User: How does a nanobody grip a mostly helical surface where leucines and aromatic rings lie among polar and acidic side chains? The target is a pyocin activator PrtN family protein from Gammaproteobacteria.

Target sequence: MTSLLGSPSTKSLLAAKYNYQPLIPLSEVAEEYLGLTPNTAKRKARNSELPFPVVRLGESQKLPWYVSFDHLASFIERQLCESHQDWCRMQP

Starting nanobody: EVQLVESGGGLVQAGESLRLSCAASGSNVIFIWMGWYRQPPGKQREGVAAILLFGSTLYAESVKGRFAISKANAKNTVYLQMNSLRPEDTAVYYCKVDIGMSKYWGQGTQVTVSS

Structure prediction before any mutation:
């Protein structure tokens, strides 16, 4: 089965949600997609404990962390695929 | 922490309709998967209907054409409209939502369809 987000229109809808930004502030996605507070998200970012790669665009600890749209979209696709597999296992 | 509140279950006669609701509270999270599952008496829990992040829907074959899933994003609420109910639809119905890597289940609501 192809990805639940695999069609160009589905990925395009996700891109439109983030105004076609190639880098999305971690603060925007941490609560919504991970249920993390900002401080917990920053700690996990520093320790490479997030389920996707993140970067800071500079050396200051005050600068925000970012995730690329491609990595965020891939994460969402994997979680949707997992949920769909669970659904398939629960069909008679 | 996400808390789910299911409602709308009850006792009805075959051929009647019910509408189930599942409201998620205390959260600013995005649900990538929202679904209804049921456990008939003496059987394993099975999937009934699901609605995905951007509105695509899935249905069990036994309910296609009779049940309709929908959501109200502003209320973080998913609905299951159950029409033309049959005795075999009798089950405890559970709401499930998926957020990131976490999955949350409601406590269940009983639906009983008499002949």
């Amino acid at each position: 089965m192809t990805s639940l987000l695999g069609s160009p229109s589905t990925k395009s809808l996700l891109a439109a949600k983030y105004n076609y930004q190639p880098l999305i502030p971690l603060s925007e996605v941490a609560e919504e997609y991970l249920g993390l507070t900002p401080n917990t998200a920053k700690r996990k970012a520093r320790n490479s404990e997030l389920p996707f790669p993140v970067v800071r665009l500079g050396e200051s600890q005050k600068l925000p962390w970012y995730v690329s749209f491609d990595h965020l979209a891939s994460f969402i696709e994997r979680q949707l695929c997992e949920s769909h597999q669970d659904w398939c296992r629960m069909q008679p | 922490e996400v808390q789910l509140v299911e409602s709308g279950g009850g006792l009805v006669q075959a051929g009647e309709s019910l509408r189930l609701s599942c409201a998620a509270s205390g959260s600013n999270v995005i649900f990538i998967w929202m679904g209804w599952y049921r456990q008939p008496p003496g059987k394993q829990r099975e999937g009934v209907a699901a609605i995905l992040l951007f509105g695509s829907t899935l249905y069990a074959e036994s309910v296609k054409g009779r049940f309709a899933i929908s959501k109200a994003n502003a209320k973080n609420t998913v609905y299951l409209q159950m029409n033309s109910l049959r005795p075999e639809d009798t089950a405890v119905y559970y709401c499930k939502v998926d957020i990131g890597m976490s999955k949350y289940w409601g406590q269940g609501t009983q639906v009983t369809v008499s002949s």

Expert: It has to cover greasy patches without stranding polar groups away from water. The structures and outcomes here are model predictions, plausible but untested by experiment. Numbering runs sequentially along each chain, not by an antibody scheme; replaced residues are always the nanobody's, and the partners they touch are the target's.

User: What happens with Ile30Trp, Ile32Gly and Leu58Ala? In CDR1, Ile30 meets Glu32 and Tyr33, and Ile32 meets Gln79 and Leu80. In CDR2, Leu58 rests on Trp87.

Expert: Predicted affinity is much lower. Ala58 still reaches Trp87, but neither new CDR1 residue holds a contact, and the nanobody shifts. Losing both isoleucines probably unseats the loop.

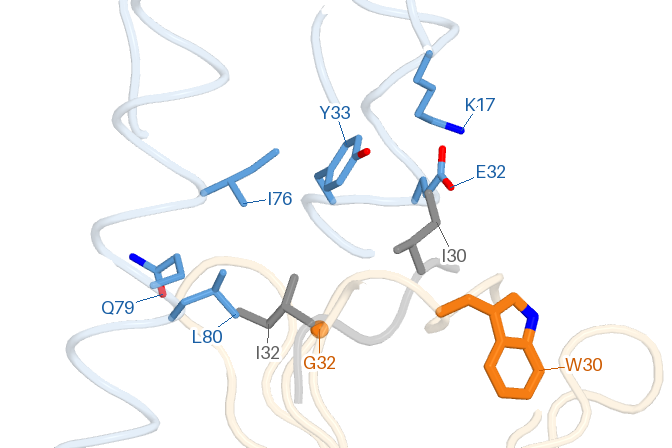
Ile30Trp and Ile32Gly near target Glu32, Tyr33, Gln79 and Leu80, with old side chains gray, new ones orange and target residues blue. Throughout, dashed lines are the polar contacts of just the one model drawn; the discussion ignores those that don't recur across predictions.

User: And Ile32Lys, Leu52Glu and Phe54Trp? In CDR2, Leu52 touches Leu4 and Leu80, while Phe54 lies against Thr10, Leu13 and Leu14.

Expert: This candidate has lower predicted affinity. Lys32 hydrogen-bonds to Gln79 and Ser83, and Trp54 to Thr10, but Glu52 only grazes His84. The new bonds may not repay the lost nonpolar cover on target Leu80.

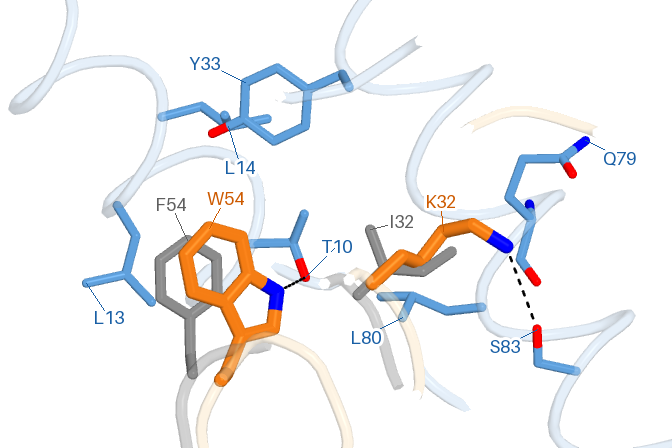
Phe54Trp and Ile32Lys with target Thr10, Leu13, Leu14, Gln79 and Ser83.

User: What about Val29Arg, Phe54Leu and Met101Ile? Val29 touches Glu32, and CDR3's Met101 sits against Pro51 and Phe75.

Expert: Predicted affinity hardly moves. Arg29 merely brushes the target, Leu54 meets Ser9 and Leu13, and Ile101 contacts Leu34 and Phe75 while bonding to the backbone of Tyr33. Exchanging nonpolar side chains may preserve enough burial.

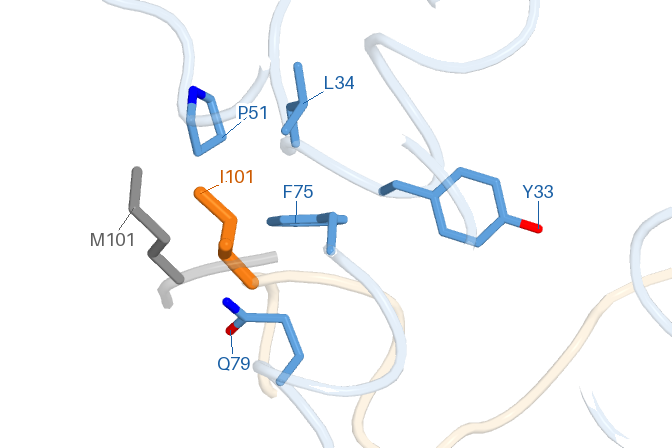
Met101Ile among target Tyr33, Leu34, Pro51 and Phe75.

User: Suppose Trp33Asp joins Leu58Phe? CDR1's Trp33 spans Ser83, His84 and Trp87.

Expert: The result is much lower predicted affinity. Phe58 reaches His84 and Trp87, but Asp33 keeps only Ser83, and the nanobody's Tyr37 leaves Trp87. Its Asp98 also lies near target Asp86, so lost packing and crowded negative charge are plausible causes.

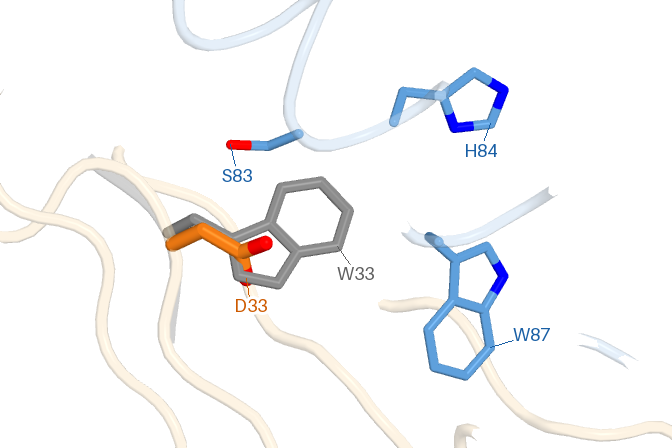
Trp33Asp beside target Ser83, His84 and Trp87.

User: How do Asn28Tyr, Leu52Trp and Phe54His fare? Asn28 only skims Glu31 and Glu32.

Expert: Lower, in predicted affinity, despite a salt bridge from nanobody Lys96 to target Asp86. Tyr28 finds no lasting partner, Trp52 scarcely reaches Leu80, and His54 retains just Leu13. CDR2 seems to fit the target's leucines less closely.

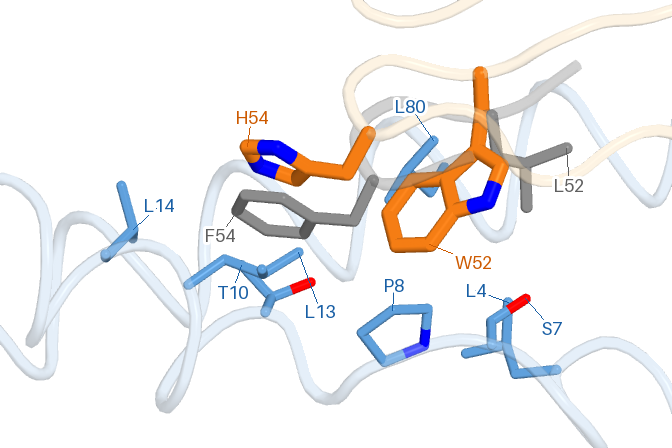
Phe54His and Leu52Trp near target Leu4, Leu13, Leu14 and Leu80.

User: Take Phe54Tyr with Asp98Tyr. Asp98, in CDR3, hydrogen-bonds to Ser83.

Expert: Predicted affinity is lower. Tyr54 keeps Thr10 and Leu13 but loses Leu14, and Tyr98 leans on Ser83 while bonding to Asp86 instead. An added hydroxyl may suit the leucine patch poorly, though either replacement could be responsible.

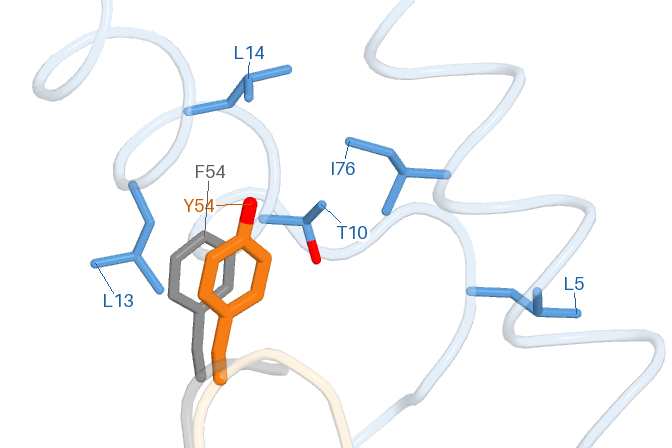
Phe54Tyr with target Thr10, Leu13 and Leu14.

User: What of Asn28His, Ile32Pro and Trp33Phe, at the edge near Glu31 and along the helix from Gln79 to Trp87?

Expert: They leave predicted affinity about level. His28 stays peripheral, Pro32 holds Leu80, and Phe33 holds Ser83 and Trp87. Nanobody Leu52 leaves target Leu80, but Leu53 beside it takes over, which perhaps compensates.

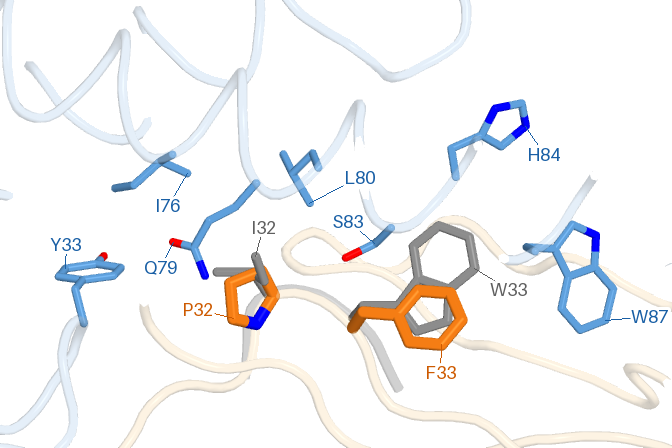
Trp33Phe and Ile32Pro along target Leu80, Ser83, His84 and Trp87.

User: And Trp33Tyr, Leu58Ile and Met101Leu, where the first two old residues share Trp87 and the methionine covers Pro51 and Phe75?

Expert: There is no clear change in predicted affinity. All keep their partners, and Tyr33 of the nanobody adds a hydrogen bond to His84. These conservative replacements apparently do much the same job.

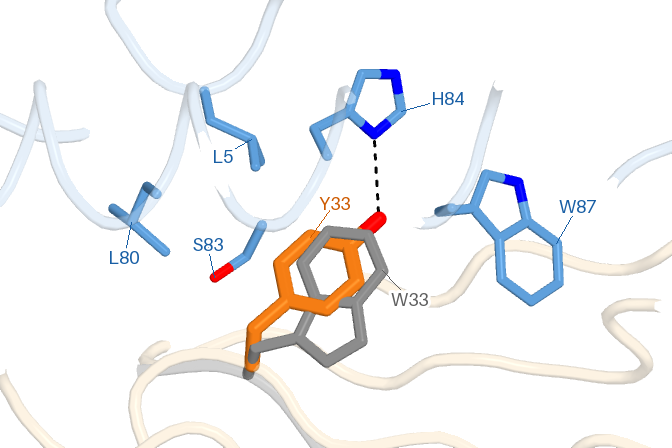
Trp33Tyr beside target Ser83, His84 and Trp87.

User: What if Met101Leu comes with Ile30Thr? Ile30 lies against Glu32 and Tyr33, with a backbone hydrogen bond to Glu32.

Expert: Predicted affinity is higher, and this becomes the running best. Thr30 preserves those contacts and adds a hydrogen bond to Glu32, while Leu101 still covers Pro51 and Phe75. Threonine's branched shape and hydroxyl plausibly suit an acidic edge, although its effect is not isolated.

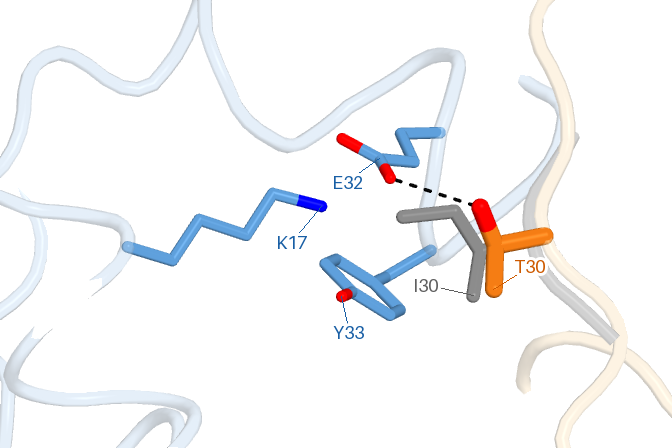
Ile30Thr near target Lys17, Glu32 and Tyr33.

User: Building on that, what about Leu52Ile, Phe54Leu and Leu58Ser? The old residues touch Leu80, the patch around Leu13, and Trp87, respectively.

Expert: Predicted affinity is far lower. Ile52 reaches Leu4 and Leu80, but Leu54 keeps only Thr10, and Ser58 offers Trp87 a small polar side chain. Leucine at 54 was tolerated earlier, so the combined loss of nonpolar surface may be what matters.

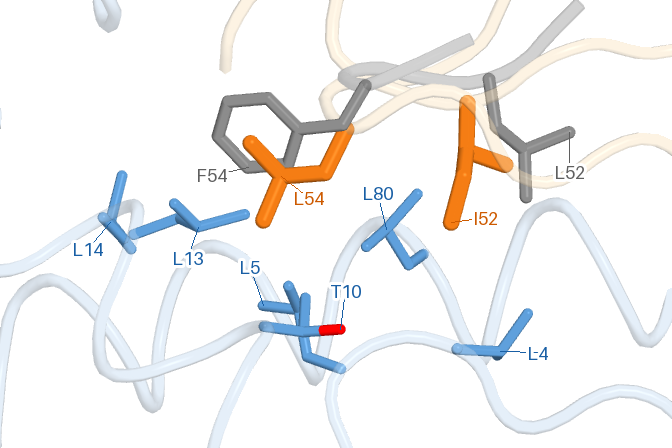
Phe54Leu and Leu52Ile with target Leu4, Thr10, Leu13, Leu14 and Leu80.

User: Consider Leu53Pro and Asp98Arg. Leu53, in CDR2, lightly touches Tyr33, Ile76 and Leu80; Asp98 bonds to Ser83.

Expert: The pair gives lower predicted affinity. Yet Pro53 rests on Leu80, and Arg98 hydrogen-bonds to Gln79 and Ser83 and forms a salt bridge with Glu82. These contacts do not explain the decline.

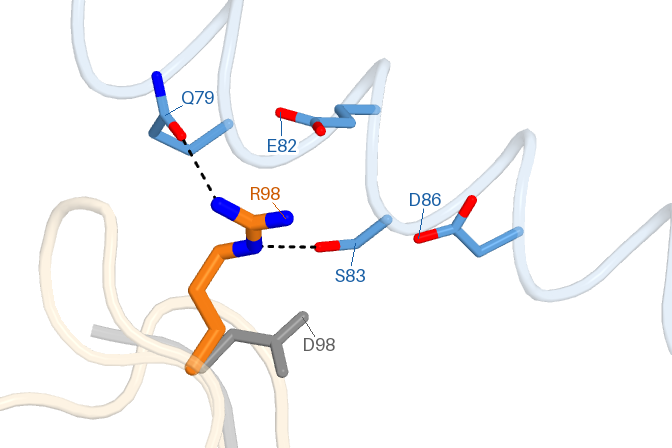
Asp98Arg among target Gln79, Glu82, Ser83 and Asp86.

User: What about Ile32Leu, at Gln79 and Leu80, with Asp98Asn, at Ser83?

Expert: Predicted affinity comes out lower. Asn98 keeps the Ser83 bond, but Leu32 trades Leu80 for Tyr33, and nanobody Leu52 loses Leu80 too. Uncovering that target leucine, or removing the charge at 98, may be costly.

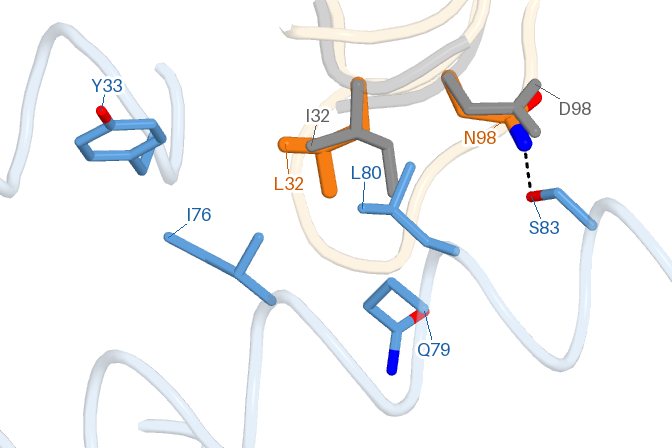
Ile32Leu and Asp98Asn near target Tyr33, Gln79, Leu80 and Ser83.

User: And Phe54Tyr, on the Leu13 patch, with Leu101Glu, on Pro51 and Phe75?

Expert: Here predicted affinity is lower than for the running best. Tyr54 touches Thr10 and Leu14 but misses Leu13. Glu101 keeps both partners, probably paying to bring a carboxylate against nonpolar rings.

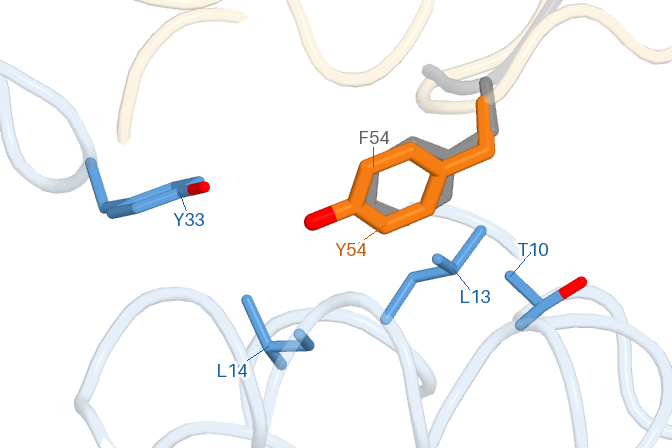
Phe54Tyr with target Thr10, Leu13 and Leu14.

User: How about Trp33Met, Ser56Glu and Gly100Pro? Trp33 spans Ser83 to Trp87, CDR2's Ser56 has no steady partner, and CDR3's Gly100 makes a backbone hydrogen bond with Tyr33.

Expert: Higher predicted affinity makes this the new running best. Pro100 gives up that bond but nestles against Tyr33, Phe75 and Gln79, and nanobody Leu101 gains a backbone bond to Gln79. Met33 touches only Ser83, nanobody Leu58 picks up His84, and Glu56 stays free. Proline may fill a hollow and stiffen the loop, but the credit cannot be divided.

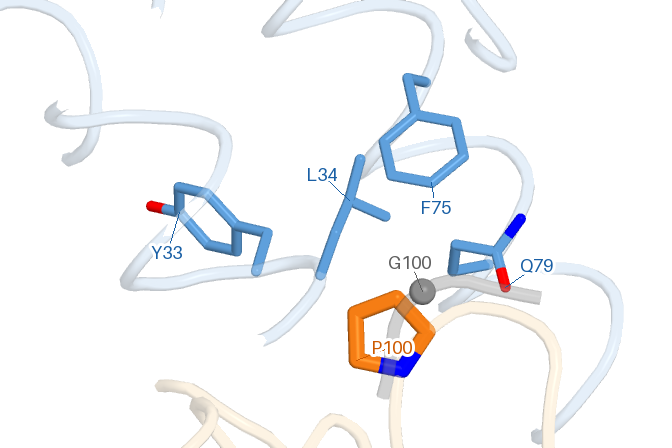
Gly100Pro among target Tyr33, Leu34, Phe75 and Gln79.

User: From there, what do Thr30Tyr and Ala50Leu do? Thr30 bonds to Glu32 and touches Tyr33; CDR2's Ala50 abuts Trp87.

Expert: Predicted affinity is lower. Tyr30 keeps the backbone bond to Glu32 and swaps the other hydrogen bond for one to Lys17. Leu50 still meets Trp87, but the nanobody's Met33, Tyr37 and Leu58 lose contacts along that helix, suggesting the extra bulk pushes it away.

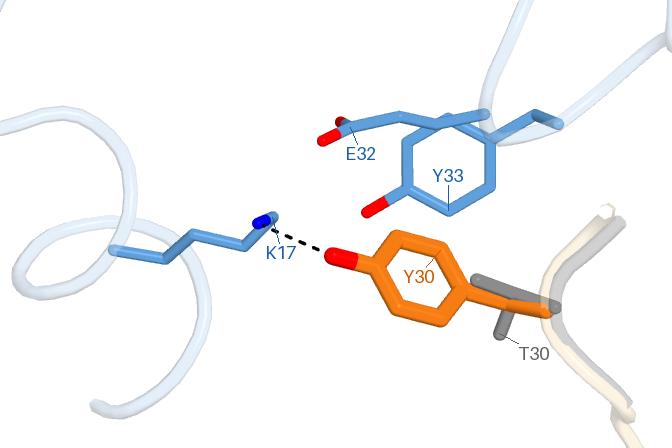
Thr30Tyr beside target Lys17, Glu32 and Tyr33.

User: And Phe54Leu with Asp98Ser, where the old residues hold the Leu13 patch and Ser83?

Expert: This candidate's predicted affinity is much lower. Leu54 touches Thr10, Leu13 and Leu80 but not Leu14, Ser98 has no stable contact, and the salt bridge from nanobody Lys96 to target Asp86 disappears. Weakening a nonpolar anchor and the polar network together is the likely cause.

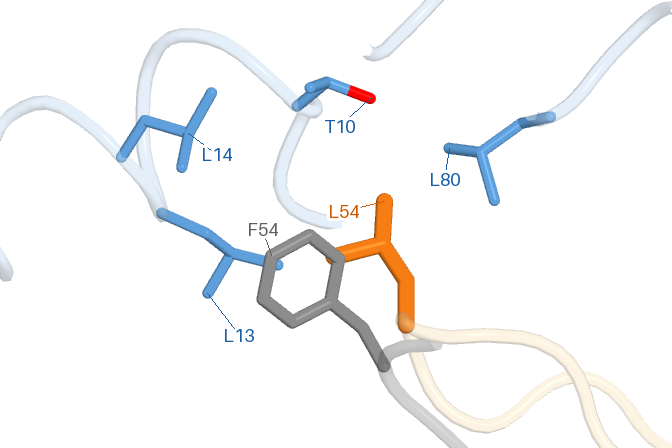
Phe54Leu near target Thr10, Leu13, Leu14 and Leu80.

User: Which design is best overall, and what does this target want?

Expert: The best carries Ile30Thr, Trp33Met, Ser56Glu, Gly100Pro and Met101Leu. Its predicted affinity is far higher than the starting nanobody's, and its interface is modelled with confidence.

Final sequence: EVQLVESGGGLVQAGESLRLSCAASGSNVTFIMMGWYRQPPGKQREGVAAILLFGETLYAESVKGRFAISKANAKNTVYLQMNSLRPEDTAVYYCKVDIPLSKYWGQGTQVTVSS

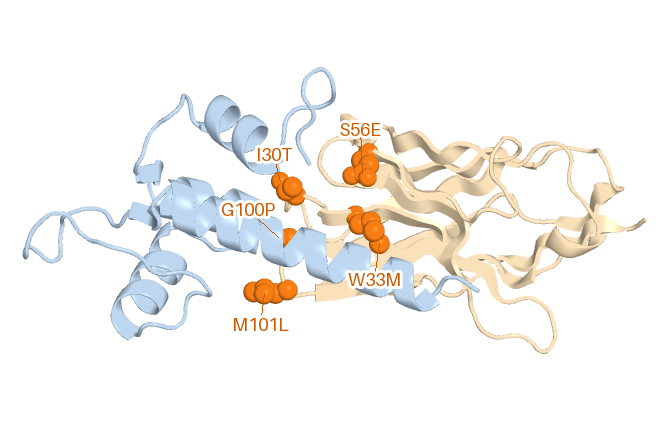
The whole final complex, with the target pale blue, the nanobody pale orange and side chains that differ from the start as orange spheres.

The predictions favor close-fitting nonpolar side chains: nanobody Phe54 on target Thr10, Leu13 and Leu14; Ile32 and Leu52 on target Leu80; and Pro100 and Leu101 around target Phe75. Small Ala50 and aliphatic Leu58 cover target Trp87, while framework Tyr37, Arg45, Gly47 and Trp105 gather around target Met90. Nanobody position 33 accepts methionine or an aromatic ring.

Polar groups are favored where they have partners: nanobody Thr30 with target Glu32, Asp98 with target Ser83, and Lys96 and Lys103 with target Asp86. Every candidate that replaced Asp98 or Leu52 had lower predicted affinity.

Since replacements came in groups, the cautions are inferences. The predictions argue against acids at nanobody positions 33, 52 and 101, large rings at 30, added bulk at 50, polar rings at 54 and very small residues at 32 or 58, and against trading nonpolar cover for extra hydrogen bonds.